Side-chain requirements of a nanobody against a Brochothrix UPF0178 protein

The surface covered by the binder is a largely helical face of UPF0178 protein BTBSAS_180034 from Brochothrix. It comprises the C-terminal helix and tail, part of a neighbouring helix, a small patch of strand and loop, and the N-terminal loop. The binder is a nanobody (VHH) that meets this surface with its three complementarity-determining regions (CDRs) and part of its framework. Binding has not been measured, and all structures and outcomes described here are computed predictions.

Target sequence: MFNGRSYPAVTDVIVDADACPVKEEVAEIAANFNIPVVYVASYNHFSINRSGNWVYVDTMKEAADMKIVNLAKRTTLVITQDIGLASLLLAKAALVINQYGVIYDENTIDGSLERRYLAAKQRRQGVHSKGPKAFTFENRLDFKKRFVSYLETME

Starting nanobody: QVQLVETGGGLVQPGGSLRLSCTASGFSISNKAMNWVRQAPGKGLEWLSGITGVLLFTYYADSVKGRFTISRDNAKNTLYLQMNSLQPDDTAVYFCARGGGPFLGGLFAYWGQGTQVTVSS

In silico complex, binder last:
Amino acid sequence: MFNGRSYPAVTDVIVDADACPVKEEVAEIAANFNIPVVYVASYNHFSINRSGNWVYVDTMKEAADMKIVNLAKRTTLVITQDIGLASLLLAKAALVINQYGVIYDENTIDGSLERRYLAAKQRRQGVHSKGPKAFTFENRLDFKKRFVSYLETME
Amino acid sequence: QVQLVETGGGLVQPGGSLRLSCTASGFSISNKAMNWVRQAPGKGLEWLSGITGVLLFTYYADSVKGRFTISRDNAKNTLYLQMNSLQPDDTAVYFCARGGGPFLGGLFAYWGQGTQVTVSS
Repeated sequence: MFNGRSYPAVTDVIVDADACPVKEEVAEIAANFNIPVVYVASYNHFSINRSGNWVYVDTMKEAADMKIVNLAKRTTLVITQDIGLASLLLAKAALVINQYGVIYDENTIDGSLERRYLAAKQRRQGVHSKGPKAFTFENRLDFKKRFVSYLETME
Repeated sequence: QVQLVETGGGLVQPGGSLRLSCTASGFSISNKAMNWVRQAPGKGLEWLSGITGVLLFTYYADSVKGRFTISRDNAKNTLYLQMNSLQPDDTAVYFCARGGGPFLGGLFAYWGQGTQVTVSS
């Protein structure tokens, strides 16, 4: 045991599916582990051509966040781009990761919130930071690598 | 009864190559994340490389990318590290480990005893 911390086995994956770029990669990889995946989205993102287990909620953002928090267990891995939702889940889920496969923890959440505040302040002052880069194939591959590694470790 | 045994270390001149092996017993590596780490004299552990069982993804620390290659032979239950362009800074005890690598804060459930690599002219 390297650092003395253990993670529970992952029994399910929940995806905050609004604007998630890796929905297909999650399904592909989770199937290798026989782990169910649930996609939570608002009704304004409804699409008839989607596969998988989808749960649709009211168009208000808080409805999706509340649903994810209610579904998540100590053995759930959650994927979200939303730093506020991630902070709510740290004490509840087994692991919370973003679209790059990067783990949210107390330190990364504090830093991310400060960066959002500073970026918003700069925009009000007419100073523009570089926007986020497009989601690349390399980003997608990095997510896949990290996600497989987590599932193999948390068995 | 889980064991990991590293072999293949030794003395090599700068610019040289070595191939390390890690043979596992008591479990199959075929569906496990496996890693190489090292510890230089008087220093902490440094993660070098990892490989997954599913889809065979590989990862490398920047310090060894392009010089070291991780691979596995599931039939022999053996992990490998091919090390090229070795330099004196690569002198260390090299361990293989089962576990999450750098992404989970270095959670390694099982470790080998290590093999010494010395790079010296």

Numbering is sequential along each chain and follows no antibody scheme. At the outset, CDR1 reaches target Glu152 and Glu155, CDR2 lies along the C-terminal helix, and CDR3 spans that helix and the N-terminal loop. Each trial mutates the baseline, meaning the best design so far, and is judged against it.

1. The predicted outcome of Gly106→Phe + Ala109→His for engagement of the target is an improvement, and both CDR3 mutations enter the baseline. His109 donates or accepts a hydrogen bond at the backbone of target Thr153, whereas alanine has no lasting contact. Gly106 only grazes target Phe2, and its replacement finds no regular partner. Binder Leu55 also settles against target Ile29. The new hydrogen bond is a plausible cause, but this trial cannot separate the mutations.

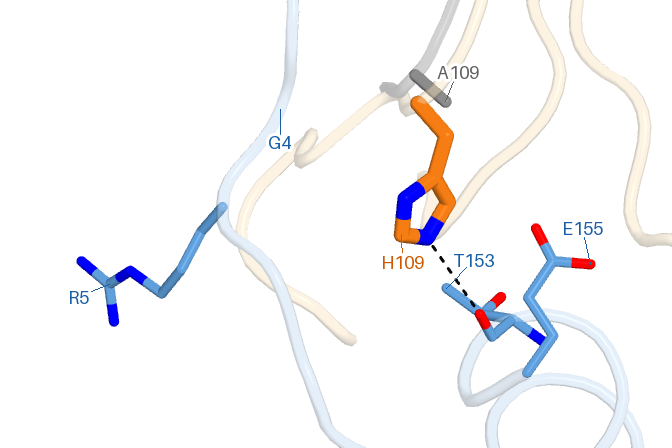
Ala109→His near target Thr153 and Glu155, with the old side chain in gray, the new one in orange and target residues in blue. These views use one predicted model apiece and draw its polar contacts as dashes; the description keeps to bonds found in a majority of the models.

2. The Tyr59→Phe + Phe103→Asn variant's engagement with the target is expected to fade sharply. In the baseline, Tyr59 of CDR2 has no persistent contact, while Phe103 of CDR3 rests against target Arg146, Ser149 and Tyr150. The variant cannot be placed reliably. Exchanging a well-packed ring for a small polar amide may be the greater cost, though neither mutation is tested alone.

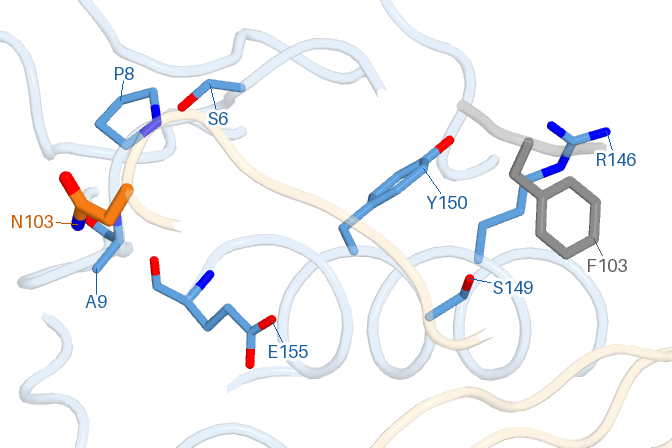
Phe103→Asn, overlaid on the baseline pose, with target Arg146, Ser149 and Tyr150.

3. According to the prediction, the Phe57→Leu + Thr58→Val variant binds the target worse than the baseline. Phe57 of CDR2 covers target Leu141, Lys144 and Lys145, whereas leucine reaches only the lysines. Val58 forms a backbone hydrogen bond to target Lys145, which threonine merely brushes, and binder His109 gains packing against target Thr153. These gains apparently fail to offset the reduced coverage of the helix, although either mutation could be responsible.

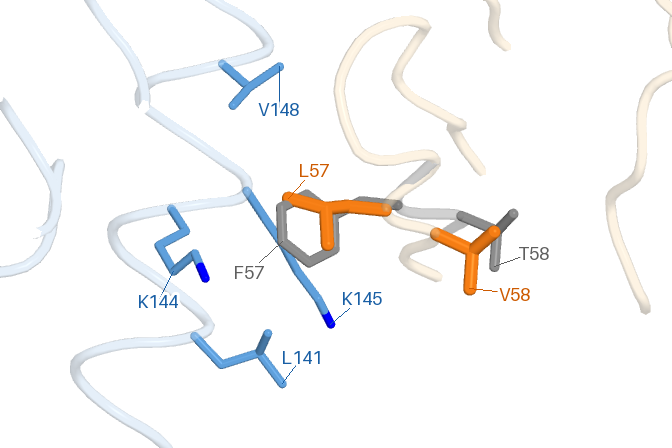
Phe57→Leu + Thr58→Val beside target Leu141, Lys144, Lys145 and Val148.

4. The computed outcome of Val54→Asp for engagement is a large loss. Val54 of CDR2 nestles among target Asn32, Phe33, Val148 and Glu152, where the helices meet, and its backbone hydrogen-bonds to Glu152. No trustworthy complex emerges with aspartate, probably because a carboxylate is costly to bury among nonpolar groups and beside another acid.

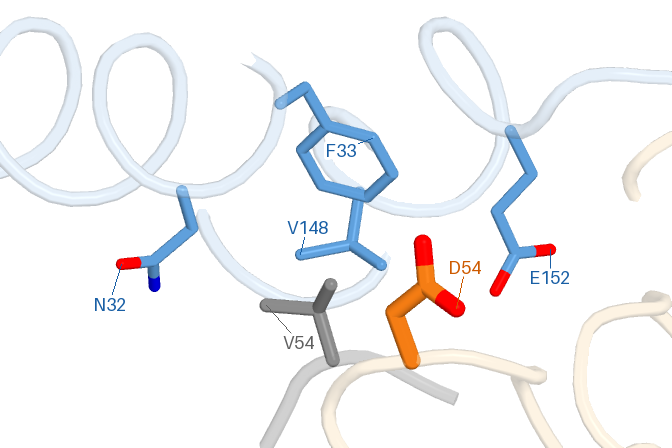
Val54→Asp with target Asn32, Phe33, Val148 and Glu152.

5. The His109→Asp variant's engagement is predicted to weaken. This CDR3 position gives up its hydrogen bond to the backbone of target Thr153 and only skims target Glu155. Binder Tyr59, Leu104 and Gly105 gain hydrogen bonds, but Val54, Phe103 and Leu107 each lose some packing. Repulsion from the target's acidic tail may be shifting the loop.

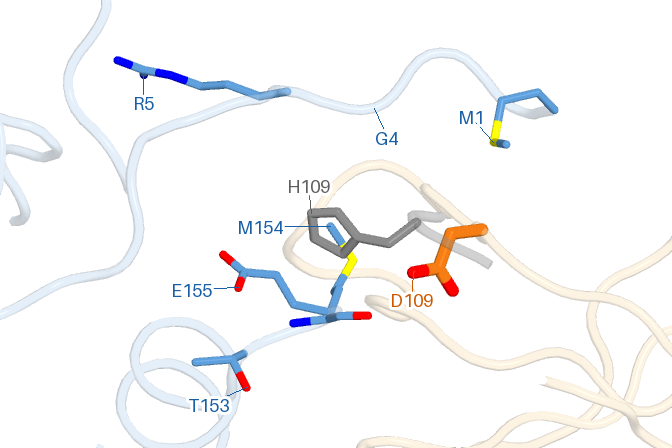
His109→Asp near target Thr153, Met154 and Glu155.

6. As modelled, the Asn31→Leu + Leu55→Gly variant binds far worse than the baseline. Asn31 of CDR1 lies at the fringe of target Phe33 and Glu152, and Leu55 of CDR2 leans on target Ile29. The variant has no dependable placement. Glycine removes a packing side chain and may loosen CDR2, but the leucine could also be at fault.

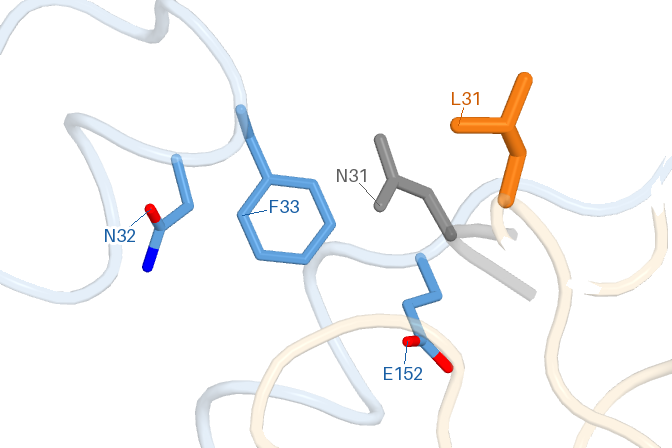
Asn31→Leu with target Asn32, Phe33 and Glu152.

7. For Arg98→Lys, the predicted outcome is a large loss of engagement. Arg98, at the base of CDR3, forms a salt bridge with target Glu155, and with lysine the binding mode becomes uncertain. Since the charge is conserved, the position seems to depend on arginine's longer reach or its broad, hydrogen-bonding guanidinium group.

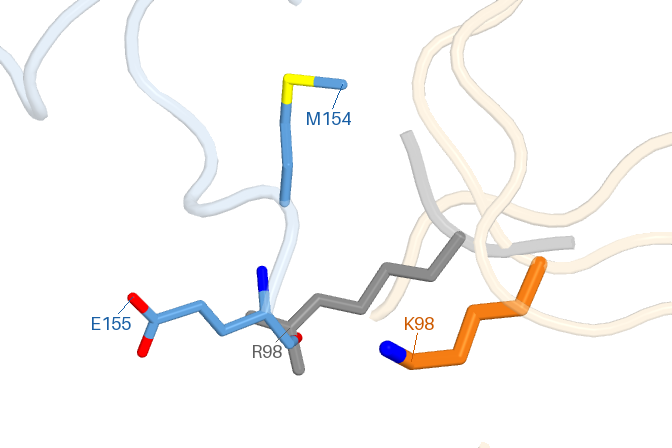
Arg98→Lys beside target Met154 and Glu155.

8. The Leu55→Gly + His109→Glu variant's engagement is expected to fall steeply. The mutations replace the side chains that meet target Ile29 and the backbone of Thr153, and no convincing arrangement results. An acid at binder position 109 may again conflict with the target's tail, but its share of the loss is unknown.

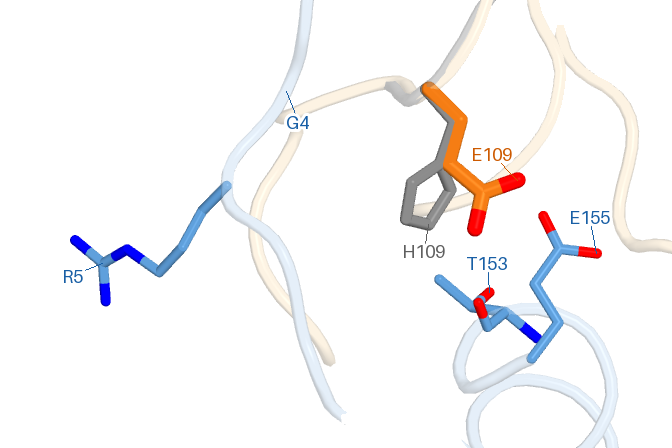
His109→Glu, superimposed on the baseline pose, with target Thr153 and Glu155.

9. The prediction has the Arg98→Glu variant binding far worse than the baseline. The salt bridge to target Glu155 disappears, and the new glutamate finds no stable partner. Binder Ala33 also loses its backbone hydrogen bond to target Glu152, while Val54 and Leu55 part from target Val148 and Ile29, respectively. Charge repulsion probably contributes, although the lysine result suggests that losing arginine is damaging in itself.

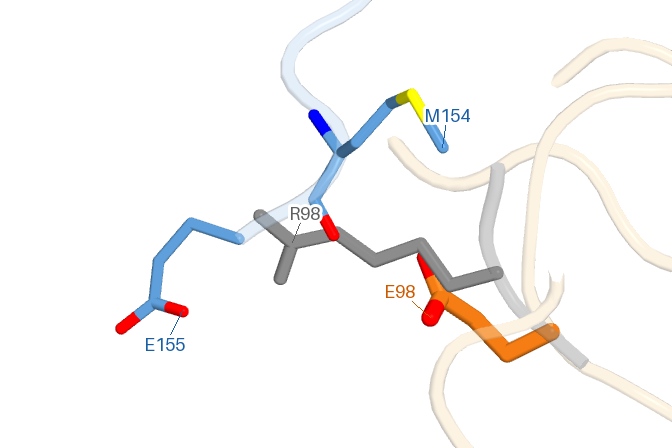
Arg98→Glu beside target Met154 and Glu155.

10. The modelled outcome of Asn31→Leu + His109→Glu is a large loss of engagement. Asparagine's glancing contacts with target Phe33 and Glu152, and histidine's bond to target Thr153, give way to a complex too uncertain to interpret. No mutation is common to trials 6, 8 and 10, so no single one explains all three losses.

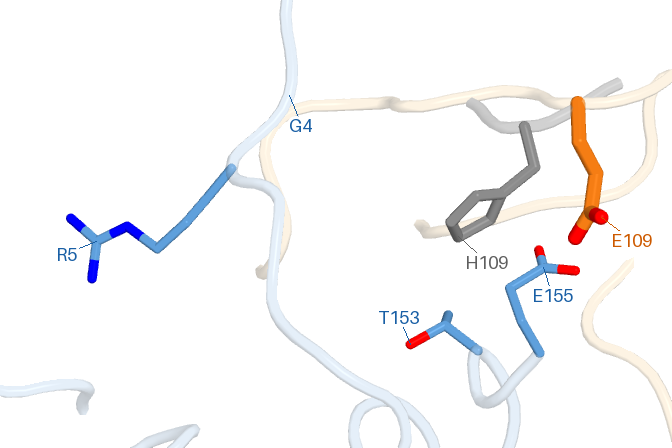
His109→Glu with target Gly4, Arg5, Thr153 and Glu155.

11. The Lys32→Tyr + Leu107→Val variant's predicted engagement fades severely. In the baseline, Lys32 of CDR1 forms a salt bridge with target Glu155, and Leu107 of CDR3 lies against target Arg5 and Tyr7. The variant's position is unresolved. Tyrosine lacks the positive charge and valine has less reach, and either deficit could matter.

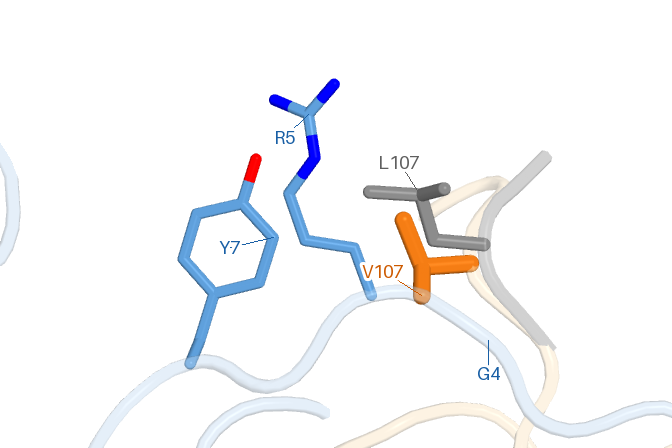
Leu107→Val, overlaid on the baseline pose, with target Gly4, Arg5 and Tyr7.

12. According to the prediction, the Ala33→Leu variant binds far better than the baseline, and it becomes the new baseline. This CDR1 residue keeps its backbone hydrogen bond to target Glu152 and now also presses against Ser149 and Glu152. Binder Thr52 and Leu104 gain packing with target Glu152 and Leu95, respectively, and binder Thr58 gains a backbone hydrogen bond to target Lys145. Leucine appears to fill space that alanine leaves empty, seating the loops more snugly.

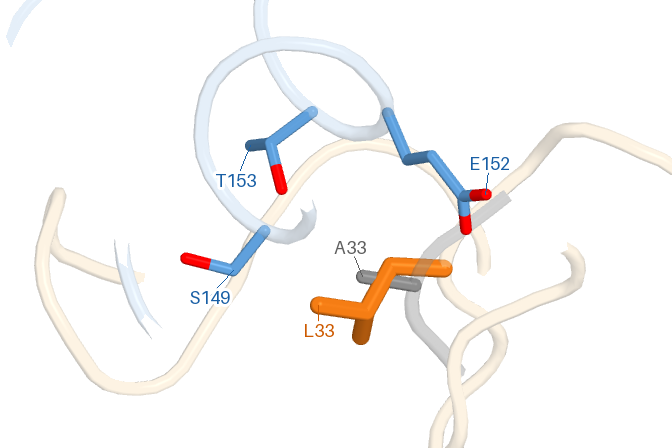
Ala33→Leu with target Ser149, Glu152 and Thr153.

13. The expected outcome of Gly101→Ala for engagement is a loss. Gly101 of CDR3 just reaches target Thr153, while alanine holds no consistent contact. Binder Tyr59 and His109 gain hydrogen bonds, but Leu33, Thr52 and Leu104 lose packing with target Ser149, Glu152 and Tyr7, respectively. Even a methyl group may disturb a loop shape that glycine allows.

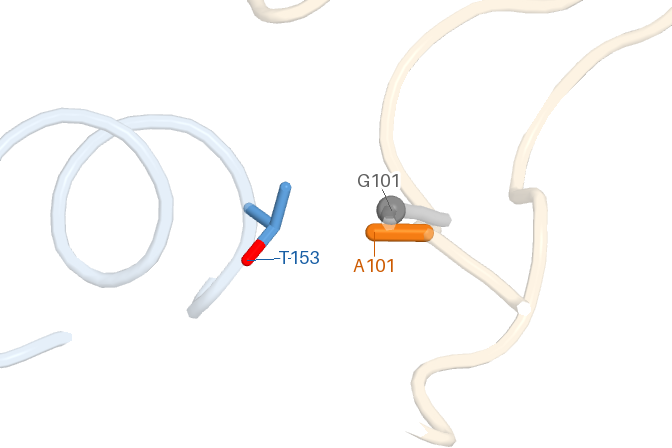
Gly101→Ala near target Thr153, with the earlier binder laid onto the variant's pose.

14. The Tyr59→Asn variant's engagement is computed to weaken. In the current baseline, binder Tyr59 lies along target Lys145 and hydrogen-bonds to its backbone, whereas asparagine scarcely reaches that residue. Binder Trp47, Thr52 and Phe103 also lose some packing. The amide is presumably too short to stand in for the ring and its hydroxyl.

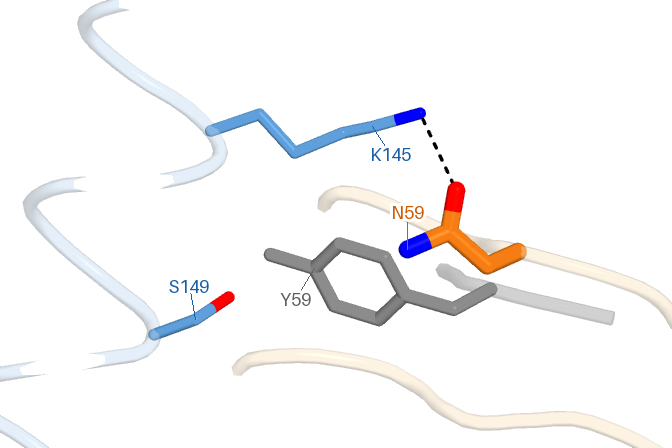
Tyr59→Asn beside target Lys145 and Ser149.

15. In the prediction, the Gly101→Pro variant binds worse than the baseline. Proline fits against target Tyr150 and Thr153, exceeding glycine's marginal contact, and binder His109 meets target Glu155. However, binder Leu33 and Phe103 withdraw from target Ser149, and Thr52 from target Glu152. The resemblance to the alanine result suggests that glycine's small size or flexibility helps other residues to pack.

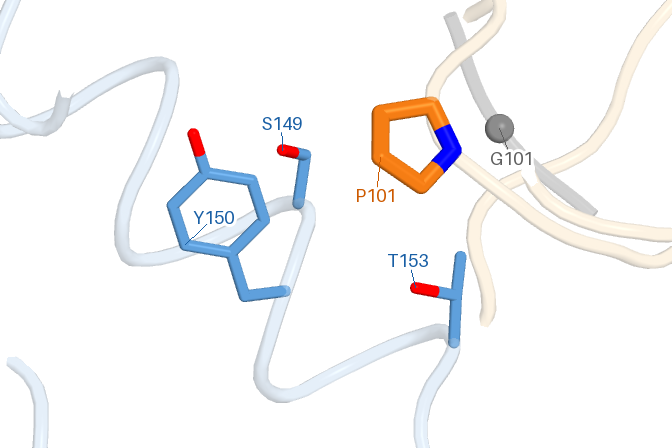
Gly101→Pro with target Ser149, Tyr150 and Thr153.

16. For Gly53→Asn + Leu104→Asn, the computed outcome is a loss of engagement. Position 53 in CDR2 retains its backbone hydrogen bond to target Glu152. Leu104 of CDR3 occupies a hydrophobic cluster of target Tyr7, Leu95, Tyr150 and Met154, which asparagine trades for a faint contact with Ile103. Binder Phe106 also loses the contact with target Phe2 that it makes in this baseline. Vacating the cluster is the likelier cause, though it is not isolated.

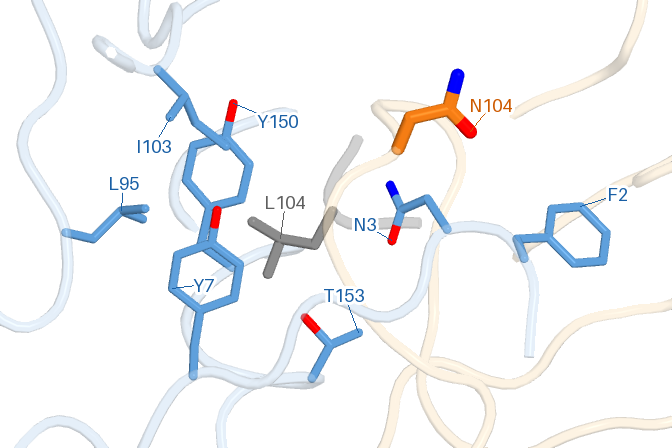
Leu104→Asn with target Tyr7, Leu95, Ile103 and Tyr150.

17. The Gly99→Gln + Phe108→Leu variant's engagement is predicted to drop sharply. Within CDR3, Gly99 lightly touches target Glu155, and Phe108 sits against target Phe2. The variant yields no credible complex. Glutamine may crowd the loop, or leucine may be a poor substitute for the aromatic ring, and the contacts cannot distinguish these explanations.

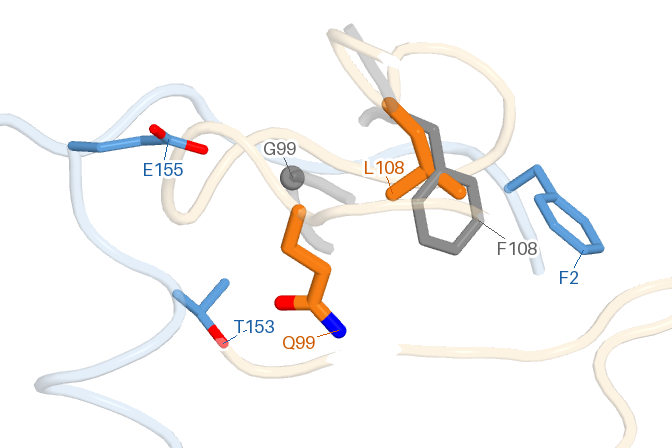
Gly99→Gln + Phe108→Leu, superimposed on the baseline pose, with target Phe2, Thr153 and Glu155.

18. As modelled, the Leu55→Tyr variant binds about as well as the baseline, which is retained. Tyrosine preserves this CDR2 position's contact with target Ile29, extends to Lys144 and Val148, and hydrogen-bonds to Glu28. Neighbouring binder Val54 loses its packing with target Val148, so the gains and the loss may cancel.

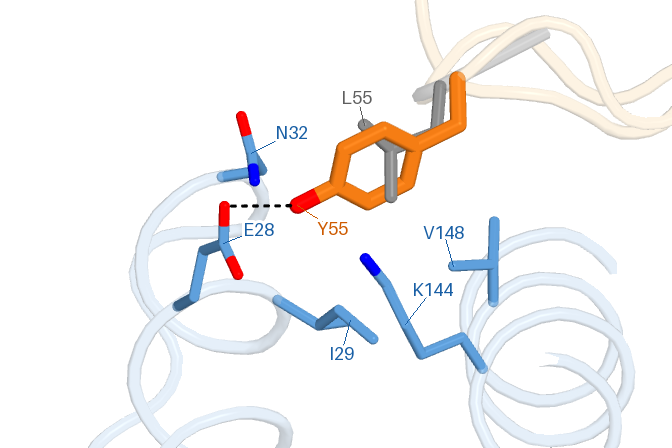
Leu55→Tyr with target Glu28, Ile29, Lys144 and Val148.

The best design overall is that of trial 12, carrying Ala33→Leu + Gly106→Phe + Ala109→His. It is predicted to bind far better than the starting nanobody, and its interface is modelled with confidence.

Final nanobody: QVQLVETGGGLVQPGGSLRLSCTASGFSISNKLMNWVRQAPGKGLEWLSGITGVLLFTYYADSVKGRFTISRDNAKNTLYLQMNSLQPDDTAVYFCARGGGPFLGFLFHYWGQGTQVTVSS

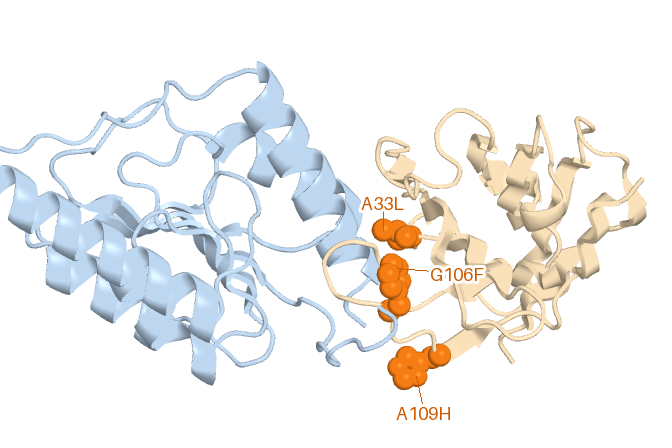
The whole final complex, with the target in pale blue, the binder in pale orange and the side chains that differ from the start as orange spheres.

The predictions favor a binder that covers the target's helices with nonpolar and aromatic side chains: leucine at 33, valine at 54, phenylalanine at 57 and 103, and tyrosine at 59, with either leucine or tyrosine at 55. The backbone at binder positions 33, 53 and 54 holds target Glu152, while binder Arg98 and Lys32 pair with target Glu155. Binder Leu104 fills the cluster around target Tyr150, and Phe106 and Phe108 join the framework around target Phe2. Support for the side chains at 32, 57, 103, 104, 106 and 108 is less certain, since each changes only alongside another. Histidine is preferred to aspartate at 109, although it has no lasting contact in the final complex.

The predictions disfavor acids at binder positions 54, 98 and 109, lysine in place of Arg98, a short amide at 59, and alanine or proline in place of Gly101. Added bulk appears to help where it preserves the surrounding packing, and to bring no benefit where it displaces existing contacts.